The target was a phytocyanin domain-containing protein from Solanaceae: MAGCATNLMYLFLILGLAAPTLATEYMVGGSVGWSLDANLQLWLNGKTFKVGDVLVFNYDPKLCNLVQVDITGYSTCLPTNILYIDDSGKTTITLSKAGVFYYISSLSNTCLDGLKITITVL

The starting antibody Fv, numbered sequentially along each chain, was: VH: EVQLVQSGAEVKKPGASVKVSCKASGYTFTYYAMHWVRQAPGQGLEWIGYIFLRIDFRTYRRKFQGRVTMTADTSTSTVYMELSSLRSEDTAVYYCARRSSPKRLTSPFSYWGQGTLVTVSS VL: DVQVTQSPSSLSASVGDRVTITCRSSQSLENEAGKDALSWYLHKPGKAPQLLIYEASNRASGVPDRFSGSGSGTDFTLTISSLQPEDFATYYCQQGTITPYTFGQGTKVEIK

This is the structural model for those sequences.
Amino acid sequence: MAGCATNLMYLFLILGLAAPTLATEYMVGGSVGWSLDANLQLWLNGKTFKVGDVLVFNYDPKLCNLVQVDITGYSTCLPTNILYIDDSGKTTITLSKAGVFYYISSLSNTCLDGLKITITVL
Amino acid sequence: EVQLVQSGAEVKKPGASVKVSCKASGYTFTYYAMHWVRQAPGQGLEWIGYIFLRIDFRTYRRKFQGRVTMTADTSTSTVYMELSSLRSEDTAVYYCARRSSPKRLTSPFSYWGQGTLVTVSS
Amino acid sequence: DVQVTQSPSSLSASVGDRVTITCRSSQSLENEAGKDALSWYLHKPGKAPQLLIYEASNRASGVPDRFSGSGSGTDFTLTISSLQPEDFATYYCQQGTITPYTFGQGTKVEIK
Repeated sequence: MAGCATNLMYLFLILGLAAPTLATEYMVGGSVGWSLDANLQLWLNGKTFKVGDVLVFNYDPKLCNLVQVDITGYSTCLPTNILYIDDSGKTTITLSKAGVFYYISSLSNTCLDGLKITITVL
Repeated sequence: EVQLVQSGAEVKKPGASVKVSCKASGYTFTYYAMHWVRQAPGQGLEWIGYIFLRIDFRTYRRKFQGRVTMTADTSTSTVYMELSSLRSEDTAVYYCARRSSPKRLTSPFSYWGQGTLVTVSS
Repeated sequence: DVQVTQSPSSLSASVGDRVTITCRSSQSLENEAGKDALSWYLHKPGKAPQLLIYEASNRASGVPDRFSGSGSGTDFTLTISSLQPEDFATYYCQQGTITPYTFGQGTKVEIK
């Protein structure tokens, strides 16, 4: 009777079935998405990002893109140091380390017009 | 097969300009930044800058600002690097180079042109 | 600007020798993906540079097993376990983390 219980407990440990950390998936800008029409500062209110969380940027690729930049690229909208770029219309970013991360749209004047965001990850 | 084919050797006098071409094939031309790197005789490799048509962006190392211009012709998949006000220390082999990734500009330079010797002599 | 400094500037070695070249960066080269964006290139006169190692330790396709890279953060090493006649070249480390992208000054490996 007791021998089966021991094997089941060992099987869970061997398979590495740790309880999944609850990663939160955020739709950046909510239902409006990644757009000049979004109030991104309002969307940020009350959110705490942690390692393992996921950001989803949904956008019309004819109107904007997603570019990860450093703080200089963020403040100037001149992406001299591009860390990541996508123009597919849906960009998924897993927050893999703590820090401050900067995202802009570099298409046309969208960054200068306010399509940018700062994400702080704890 | 990715190929980068550069224009032939040039001999120039001080004060002139030179325009080196790099014709790309085997990939989606506008998706990748094209970098330029040079090596003067007896010296190491020196990064000059890049052109990135995907975001209509150009950046140059500070010592070349004001003297270098990078342009492209998408109909021929060709990048041009023009260096003006030539001096003898601009004598070098000039390479175009492409990174391995279209999305991460920190990826290595996996593809190089054959090099273009530019000689500046009086 | 991020500075990368190689040591030694040159060396002479015999076929079969183990060669070690170091590269030190003025700041950490770890990128946002947790990878060190440091590459090693081989360069021979009249040829384009050839990628050997990327992300500090990954061998590029077609590069012989005698080439290996190690290190992290600010300190990196290229090792050639048994030098061959075709390995006579200049070797460069290169940081690809932040513009301006920079190369080490080079290490010329001469065969005795």

All structures and effects on binding here are computed estimates, and none was measured.

The first mutant was heavy-chain K103->T in CDR-H3. The lysine lay against target Y84, paired its backbone with that of I85 and formed a salt bridge with D86. Predicted affinity hardly moved, so the starting design remained the incumbent, the best so far and the base for each new swap. Threonine lost the salt bridge but kept the other two contacts, suggesting that the charge was dispensable.

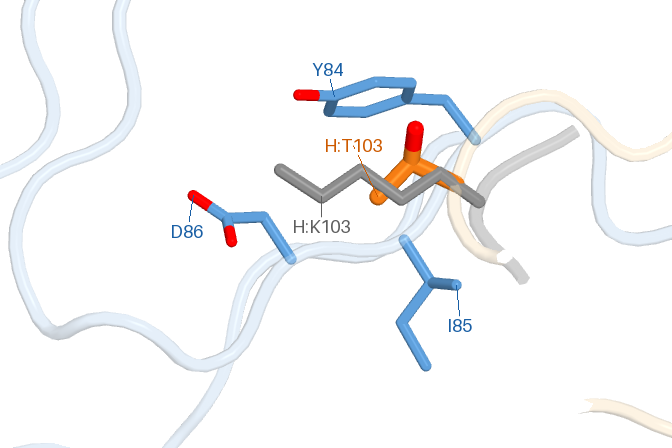
Heavy-chain K103->T is shown with the old side chain gray, the new one orange, and target Y84, I85 and D86 blue. The close-ups each come from a single predicted structure, whose polar contacts are dashed; the description keeps to bonds found in a majority of the models.

Heavy-chain R54->K changed a CDR-H2 arginine that rested on target I85 and paired with the charge of D87. It ranked about level with the incumbent and was set aside. Lysine shifted its packing to D87 and preserved the salt bridge, so either positive side chain seemed adequate.

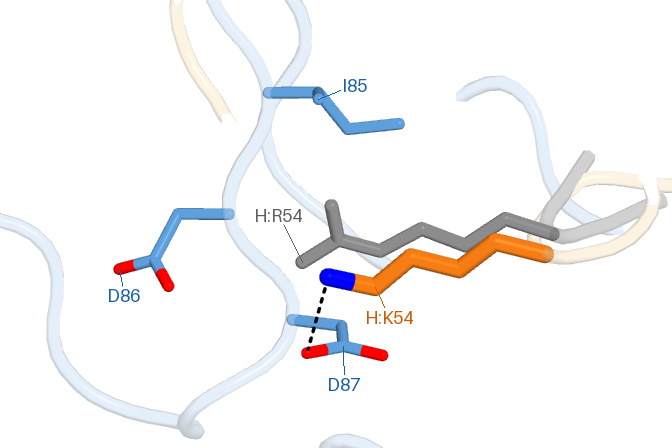
Heavy-chain R54->K is shown beside target I85, D86 and D87.

Next door, heavy-chain I55->G removed a side chain that only grazed target N65, P79, I82, I85 and S106. The mutant was predicted to bind more weakly and could not be placed reliably on the target. Isoleucine may have filled useful space among those residues, or glycine may have loosened the loop.

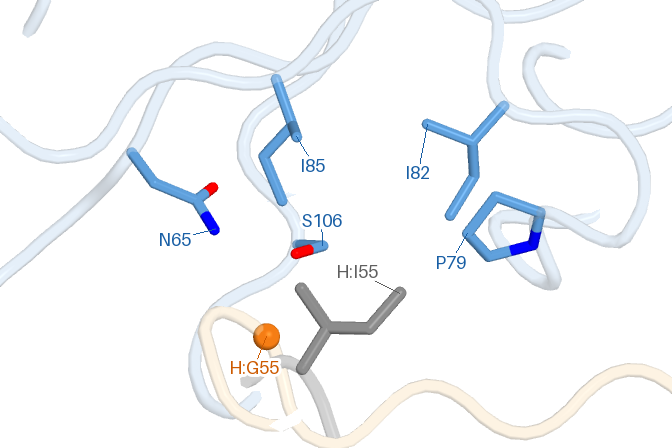
Heavy-chain I55->G appears among target N65, P79, I82, I85 and S106.

Heavy-chain Y50->N and K103->R came together. Y50 hydrogen-bonded to the backbone of target T80, while K103 engaged the Y84 to D86 strand. The ranking was essentially unchanged, and neither swap was kept. Asparagine found no consistent partner, whereas arginine reproduced the lysine's contacts. New hydrogen bonds elsewhere, including one between the backbones of heavy-chain L105 and target L83, may have offset the loss.

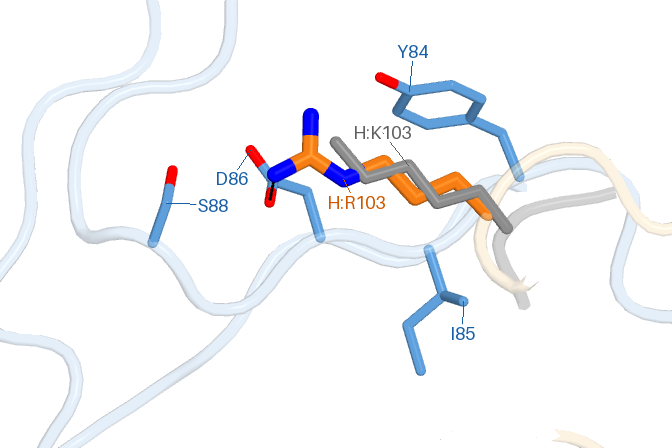
Heavy-chain K103->R is drawn with target Y84, I85, D86 and S88.

Heavy-chain K103->T, facing that same strand, was then combined with light-chain T99->V in CDR-L3, where threonine brushed target T80 and N81. Predicted affinity fell, and no dependable pose emerged. Since K103->T alone had been neutral, suspicion fell on the valine or on the combination. Valine has roughly threonine's shape but lacks its hydroxyl, which may have mattered beside this polar loop.

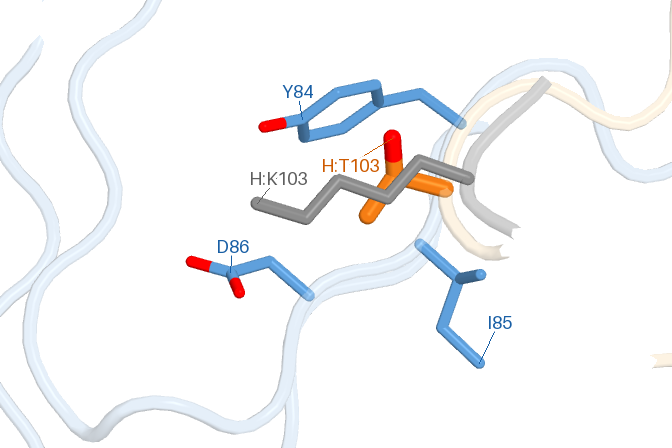
Heavy-chain K103->T is seen against target Y84, I85 and D86.

Heavy-chain L105->V shortened a CDR-H3 residue that sat against target I82. This swap was predicted to impair binding, and the binding geometry was uncertain. Valine is also hydrophobic, so the likely problem was its shorter reach or its branching close to the backbone.

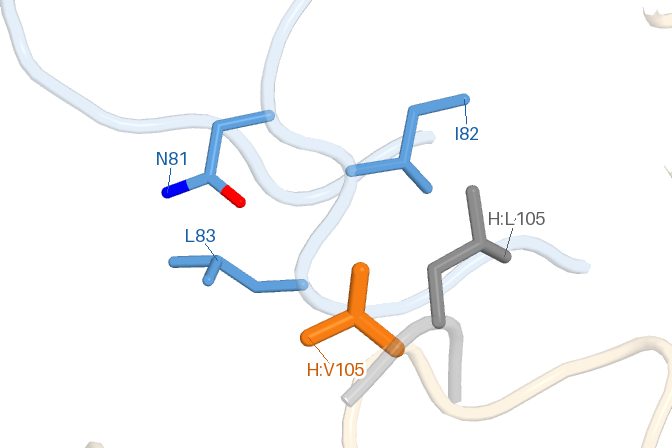
Heavy-chain L105->V is shown near target N81, I82 and L83.

The next mutant paired heavy-chain F52->L with light-chain E30->R. The phenylalanine covered target I82 and I85, and the glutamate scarcely reached K97. The pair roughly tied with the incumbent and was not adopted. Leucine retained only I85, but heavy-chain F57 picked up I82, and the arginine lay along K97 with a backbone hydrogen bond. Such gains plausibly balanced the losses, which included light-chain E32's packing against target L83 and F101.

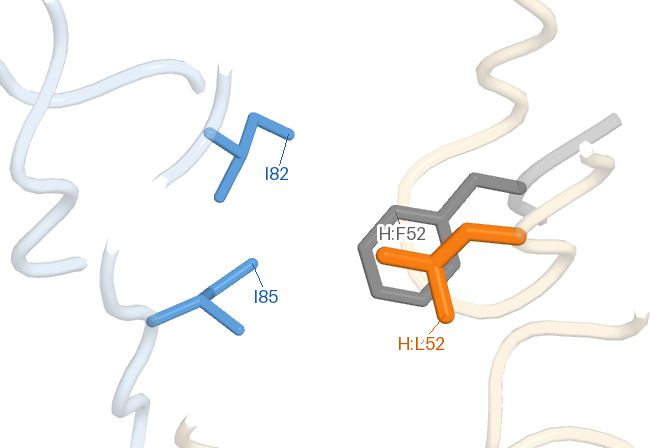
Heavy-chain F52->L appears with target I82 and I85.

Heavy-chain P102->W and K103->F put two aromatics into CDR-H3, replacing a proline that skimmed target I85 and the lysine that held Y84, I85 and D86. The mutant ranked far lower, with no trustworthy pose. Two large rings may have crowded the strand, or losing proline may have reshaped the loop, but neither swap was tested alone.

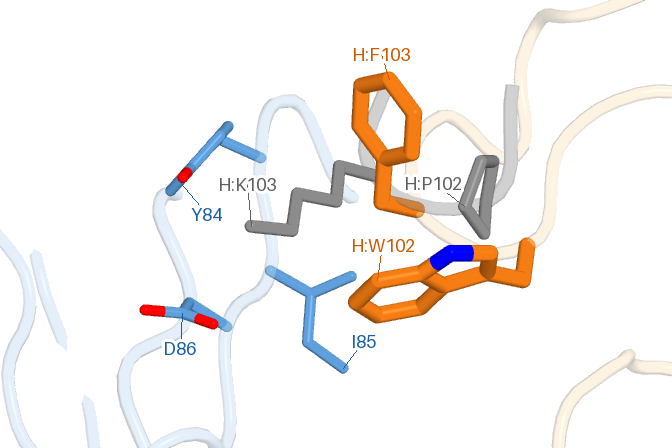
Heavy-chain P102->W and K103->F are drawn beside target Y84, I85 and D86.

Heavy-chain F57->Y added a hydroxyl to a CDR-H2 ring that leaned on target P79 and T80. Predicted affinity rose, and this mutant became the incumbent. Tyrosine kept both contacts while other heavy-chain residues adjusted: I55 met target P79, K103 packed against D86, and L105 made a backbone hydrogen bond with L83, although Y50 lost its bond to T80. A more polar ring may have suited the backbone of this target loop, though the benefit could also have come from the wider adjustment.

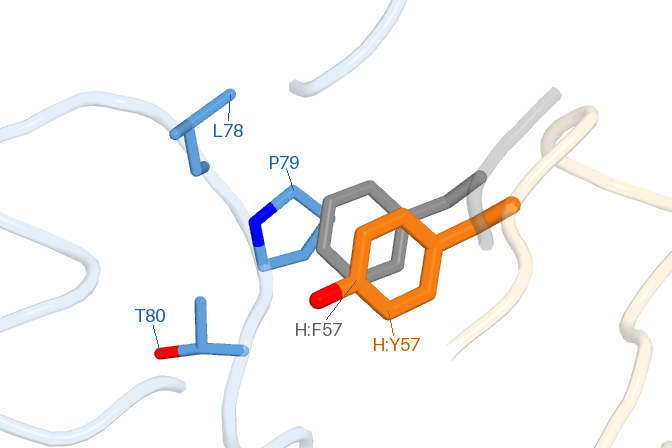
Heavy-chain F57->Y is shown next to target L78, P79 and T80.

On that background, heavy-chain R54->G and I55->N replaced the salt-bridge partner of target D87 and an isoleucine now touching P79 and I82. By the score the mutant was far inferior, and its placement was unresolved. Giving up a charge pair and a hydrophobic contact together probably cost too much, consistent with the earlier glycine at position 55.

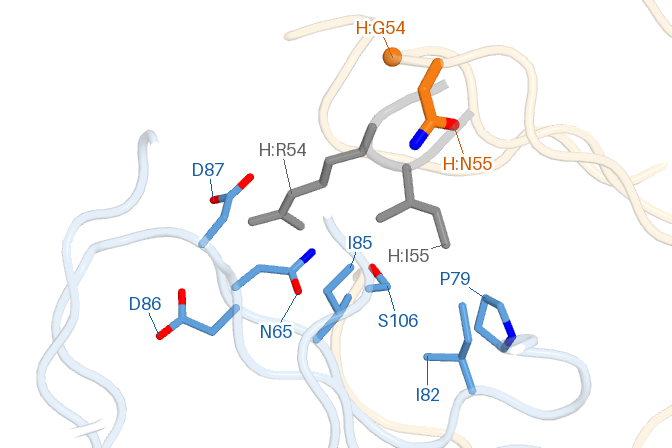
Heavy-chain R54->G and I55->N are overlaid on the earlier design's pose, with target N65, P79, I82, I85, D86, D87 and S106.

Heavy-chain Y57->F reverted the ring on target P79 and T80, while light-chain G34->D altered a glycine at the fringe of S96. Predicted binding stayed about the same, so the incumbent kept its tyrosine. Phenylalanine contacted L78 as well, heavy-chain Y50 bonded to the backbones of P79 and T80, and the aspartate remained marginal. Either the aspartate compensated in a way the contacts did not show, or tyrosine's advantage depended on context.

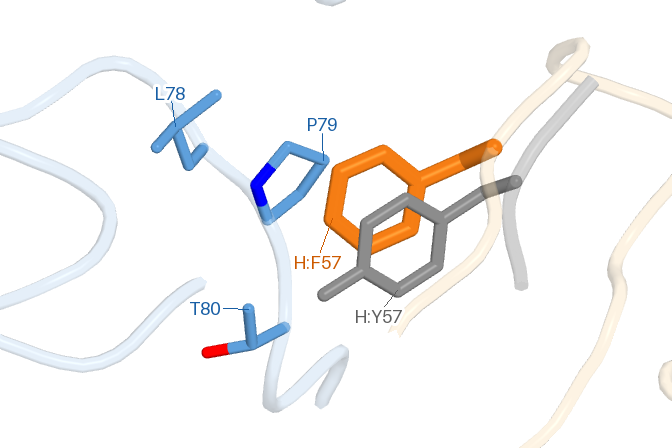
Heavy-chain Y57->F appears alongside target L78, P79 and T80.

Heavy-chain R54->P and L105->G followed. The arginine paired with target D87, and the leucine touched I82 and bonded through its backbone to L83. Predicted affinity fell steeply, leaving no reliable pose to inspect. Both side-chain interactions were presumably gone, and proline and glycine could each have disturbed a loop.

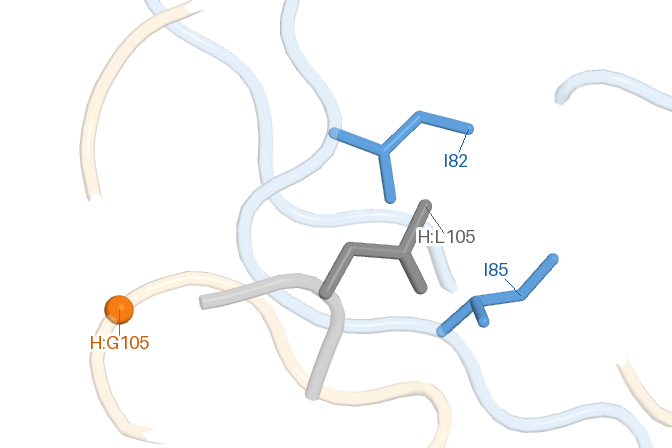
Heavy-chain L105->G is superimposed on the earlier design's pose, near target I82 and I85.

Light-chain N31->W and T97->Y enlarged two residues that only just reached target K97 and L83, respectively. This mutant was predicted to bind much more tightly and took over as incumbent. In CDR-L3, the tyrosine settled against target L83 and made a backbone hydrogen bond to N81, while the tryptophan stayed peripheral. Covering an exposed leucine with an aromatic ring was the more plausible explanation, although the two swaps were not separated.

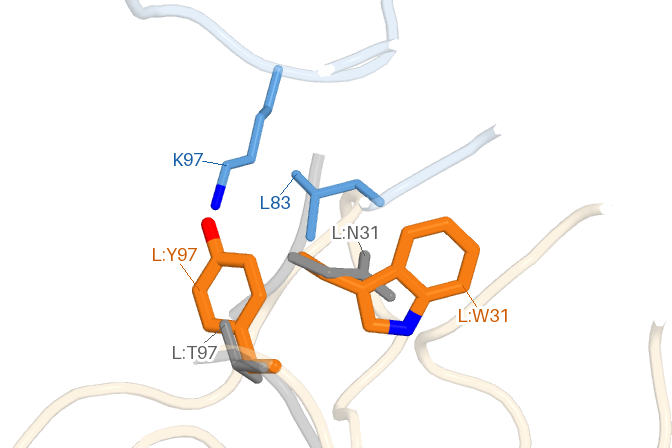
Light-chain T97->Y and N31->W are shown with target L83 and K97.

Heavy-chain K103->Y was tried with light-chain E32->Q. The lysine engaged target Y84, I85 and D86, and the glutamate now rested on S96. The pair ranked far below the incumbent. Tyrosine kept the Y84 packing and the backbone bond to I85 but lost the salt bridge, and glutamine still touched S96. Threonine had shed that bridge harmlessly, so aromatic bulk or the missing light-chain charge seemed a likelier cause.

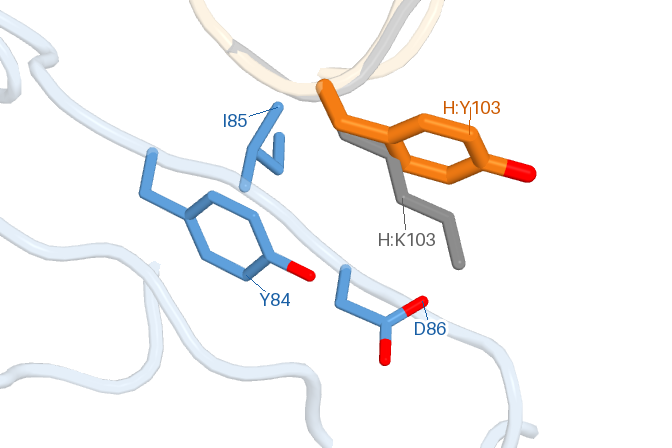
Heavy-chain K103->Y is drawn against target Y84, I85 and D86.

Heavy-chain F52->L returned, this time with light-chain W31->P. The phenylalanine lay across target I82 and I85, and the tryptophan made glancing contact with K97. Together the swaps were predicted to improve binding, and both entered the incumbent. Leucine only brushed the two isoleucines, as proline did K97 and F101, so the contacts did not explain the gain. Proline may have steadied CDR-L1.

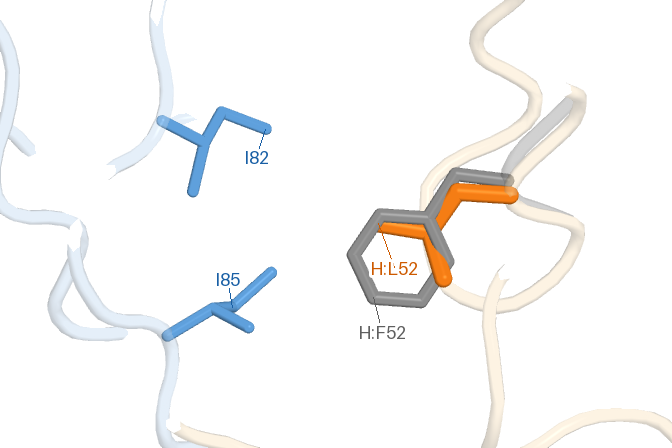
Heavy-chain F52->L is seen beside target I82 and I85.

Heavy-chain K103->P and light-chain E32->S replaced the lysine on the target's Y84 to D86 strand and a glutamate now in faint contact with S96 and K97. The mutant was predicted to bind far more weakly and had no well-defined pose. Proline lacks an amide hydrogen and restricts the backbone, so it may have spoiled the pairing with I85, but the serine could also have been responsible.

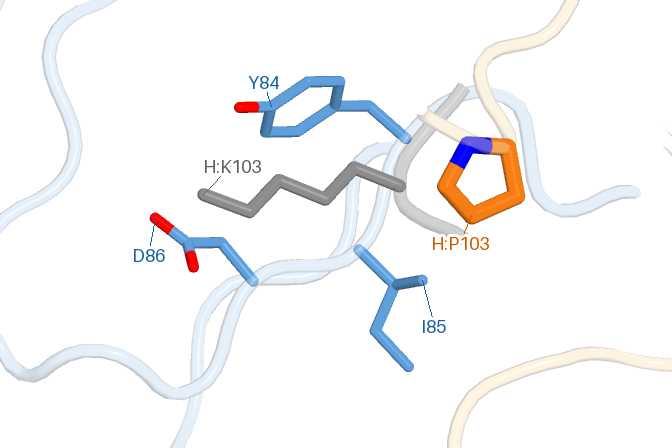
Heavy-chain K103->P is laid onto the earlier design's pose, with target Y84, I85 and D86.

Light-chain E32->G changed only that glutamate at the edge of target S96 and K97. It ranked far lower, even though the glycine and light-chain G34 both gained backbone hydrogen bonds to S96. Light-chain A33 lost its packing on S96, which seemed too little to explain the drop. The glutamate may have supported the loop's shape or attracted target K97 at a distance, and its loss may have hurt the glutamine and serine mutants too.

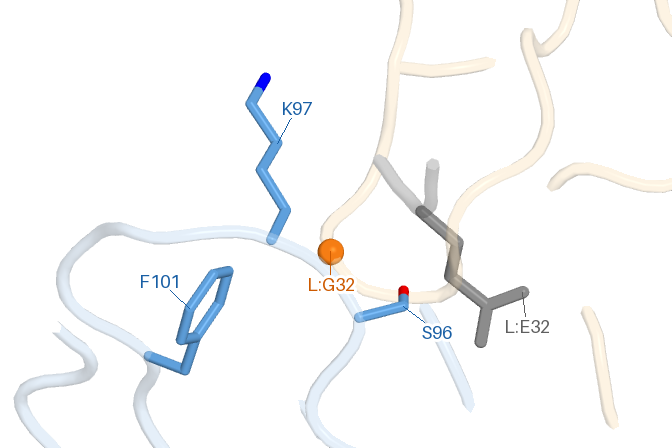
Light-chain E32->G is shown near target S96, K97 and F101.

The best design overall carried heavy-chain F52->L and F57->Y with light-chain N31->P and T97->Y, and it ranked far higher than the start, with a confidently predicted interface: VH: EVQLVQSGAEVKKPGASVKVSCKASGYTFTYYAMHWVRQAPGQGLEWIGYILLRIDYRTYRRKFQGRVTMTADTSTSTVYMELSSLRSEDTAVYYCARRSSPKRLTSPFSYWGQGTLVTVSS VL: DVQVTQSPSSLSASVGDRVTITCRSSQSLEPEAGKDALSWYLHKPGKAPQLLIYEASNRASGVPDRFSGSGSGTDFTLTISSLQPEDFATYYCQQGYITPYTFGQGTKVEIK

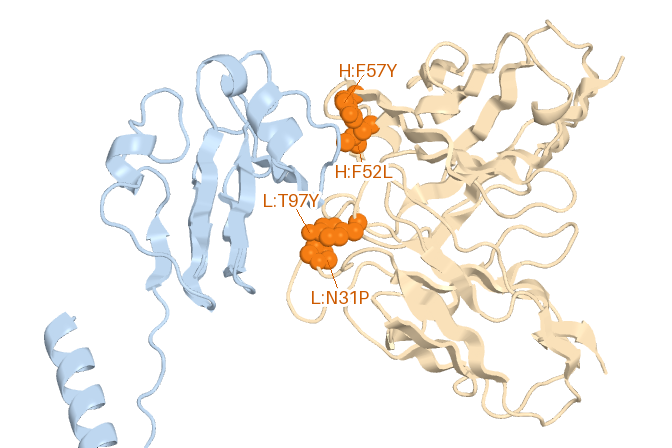
The whole final complex is shown with the target pale blue, the binder pale orange and side chains that differ from the start as orange spheres.

Overall, the predictions favored a binder that followed the target from P79 to D87 with hydrophobic packing and backbone hydrogen bonds. On the heavy chain, that meant a positive residue at 54 for target D87, isoleucine at 55, an aromatic ring at 57 against P79, preferably tyrosine, and leucine at 105 against I82. Heavy-chain 103 paired with the backbone of target I85 and accepted lysine, arginine or threonine, while leucine sufficed at 52.

On the light chain, the predictions favored tyrosine at 97 over target L83, in company with proline at 31, glutamate at 32 and threonine at 99. They disfavored trimming heavy-chain I55 or L105 and replacing light-chain E32, however slight some of those contacts looked. Aromatics or proline at heavy-chain 103, and glycine or proline at heavy-chain 54, also looked worth avoiding, although that evidence came only from paired swaps.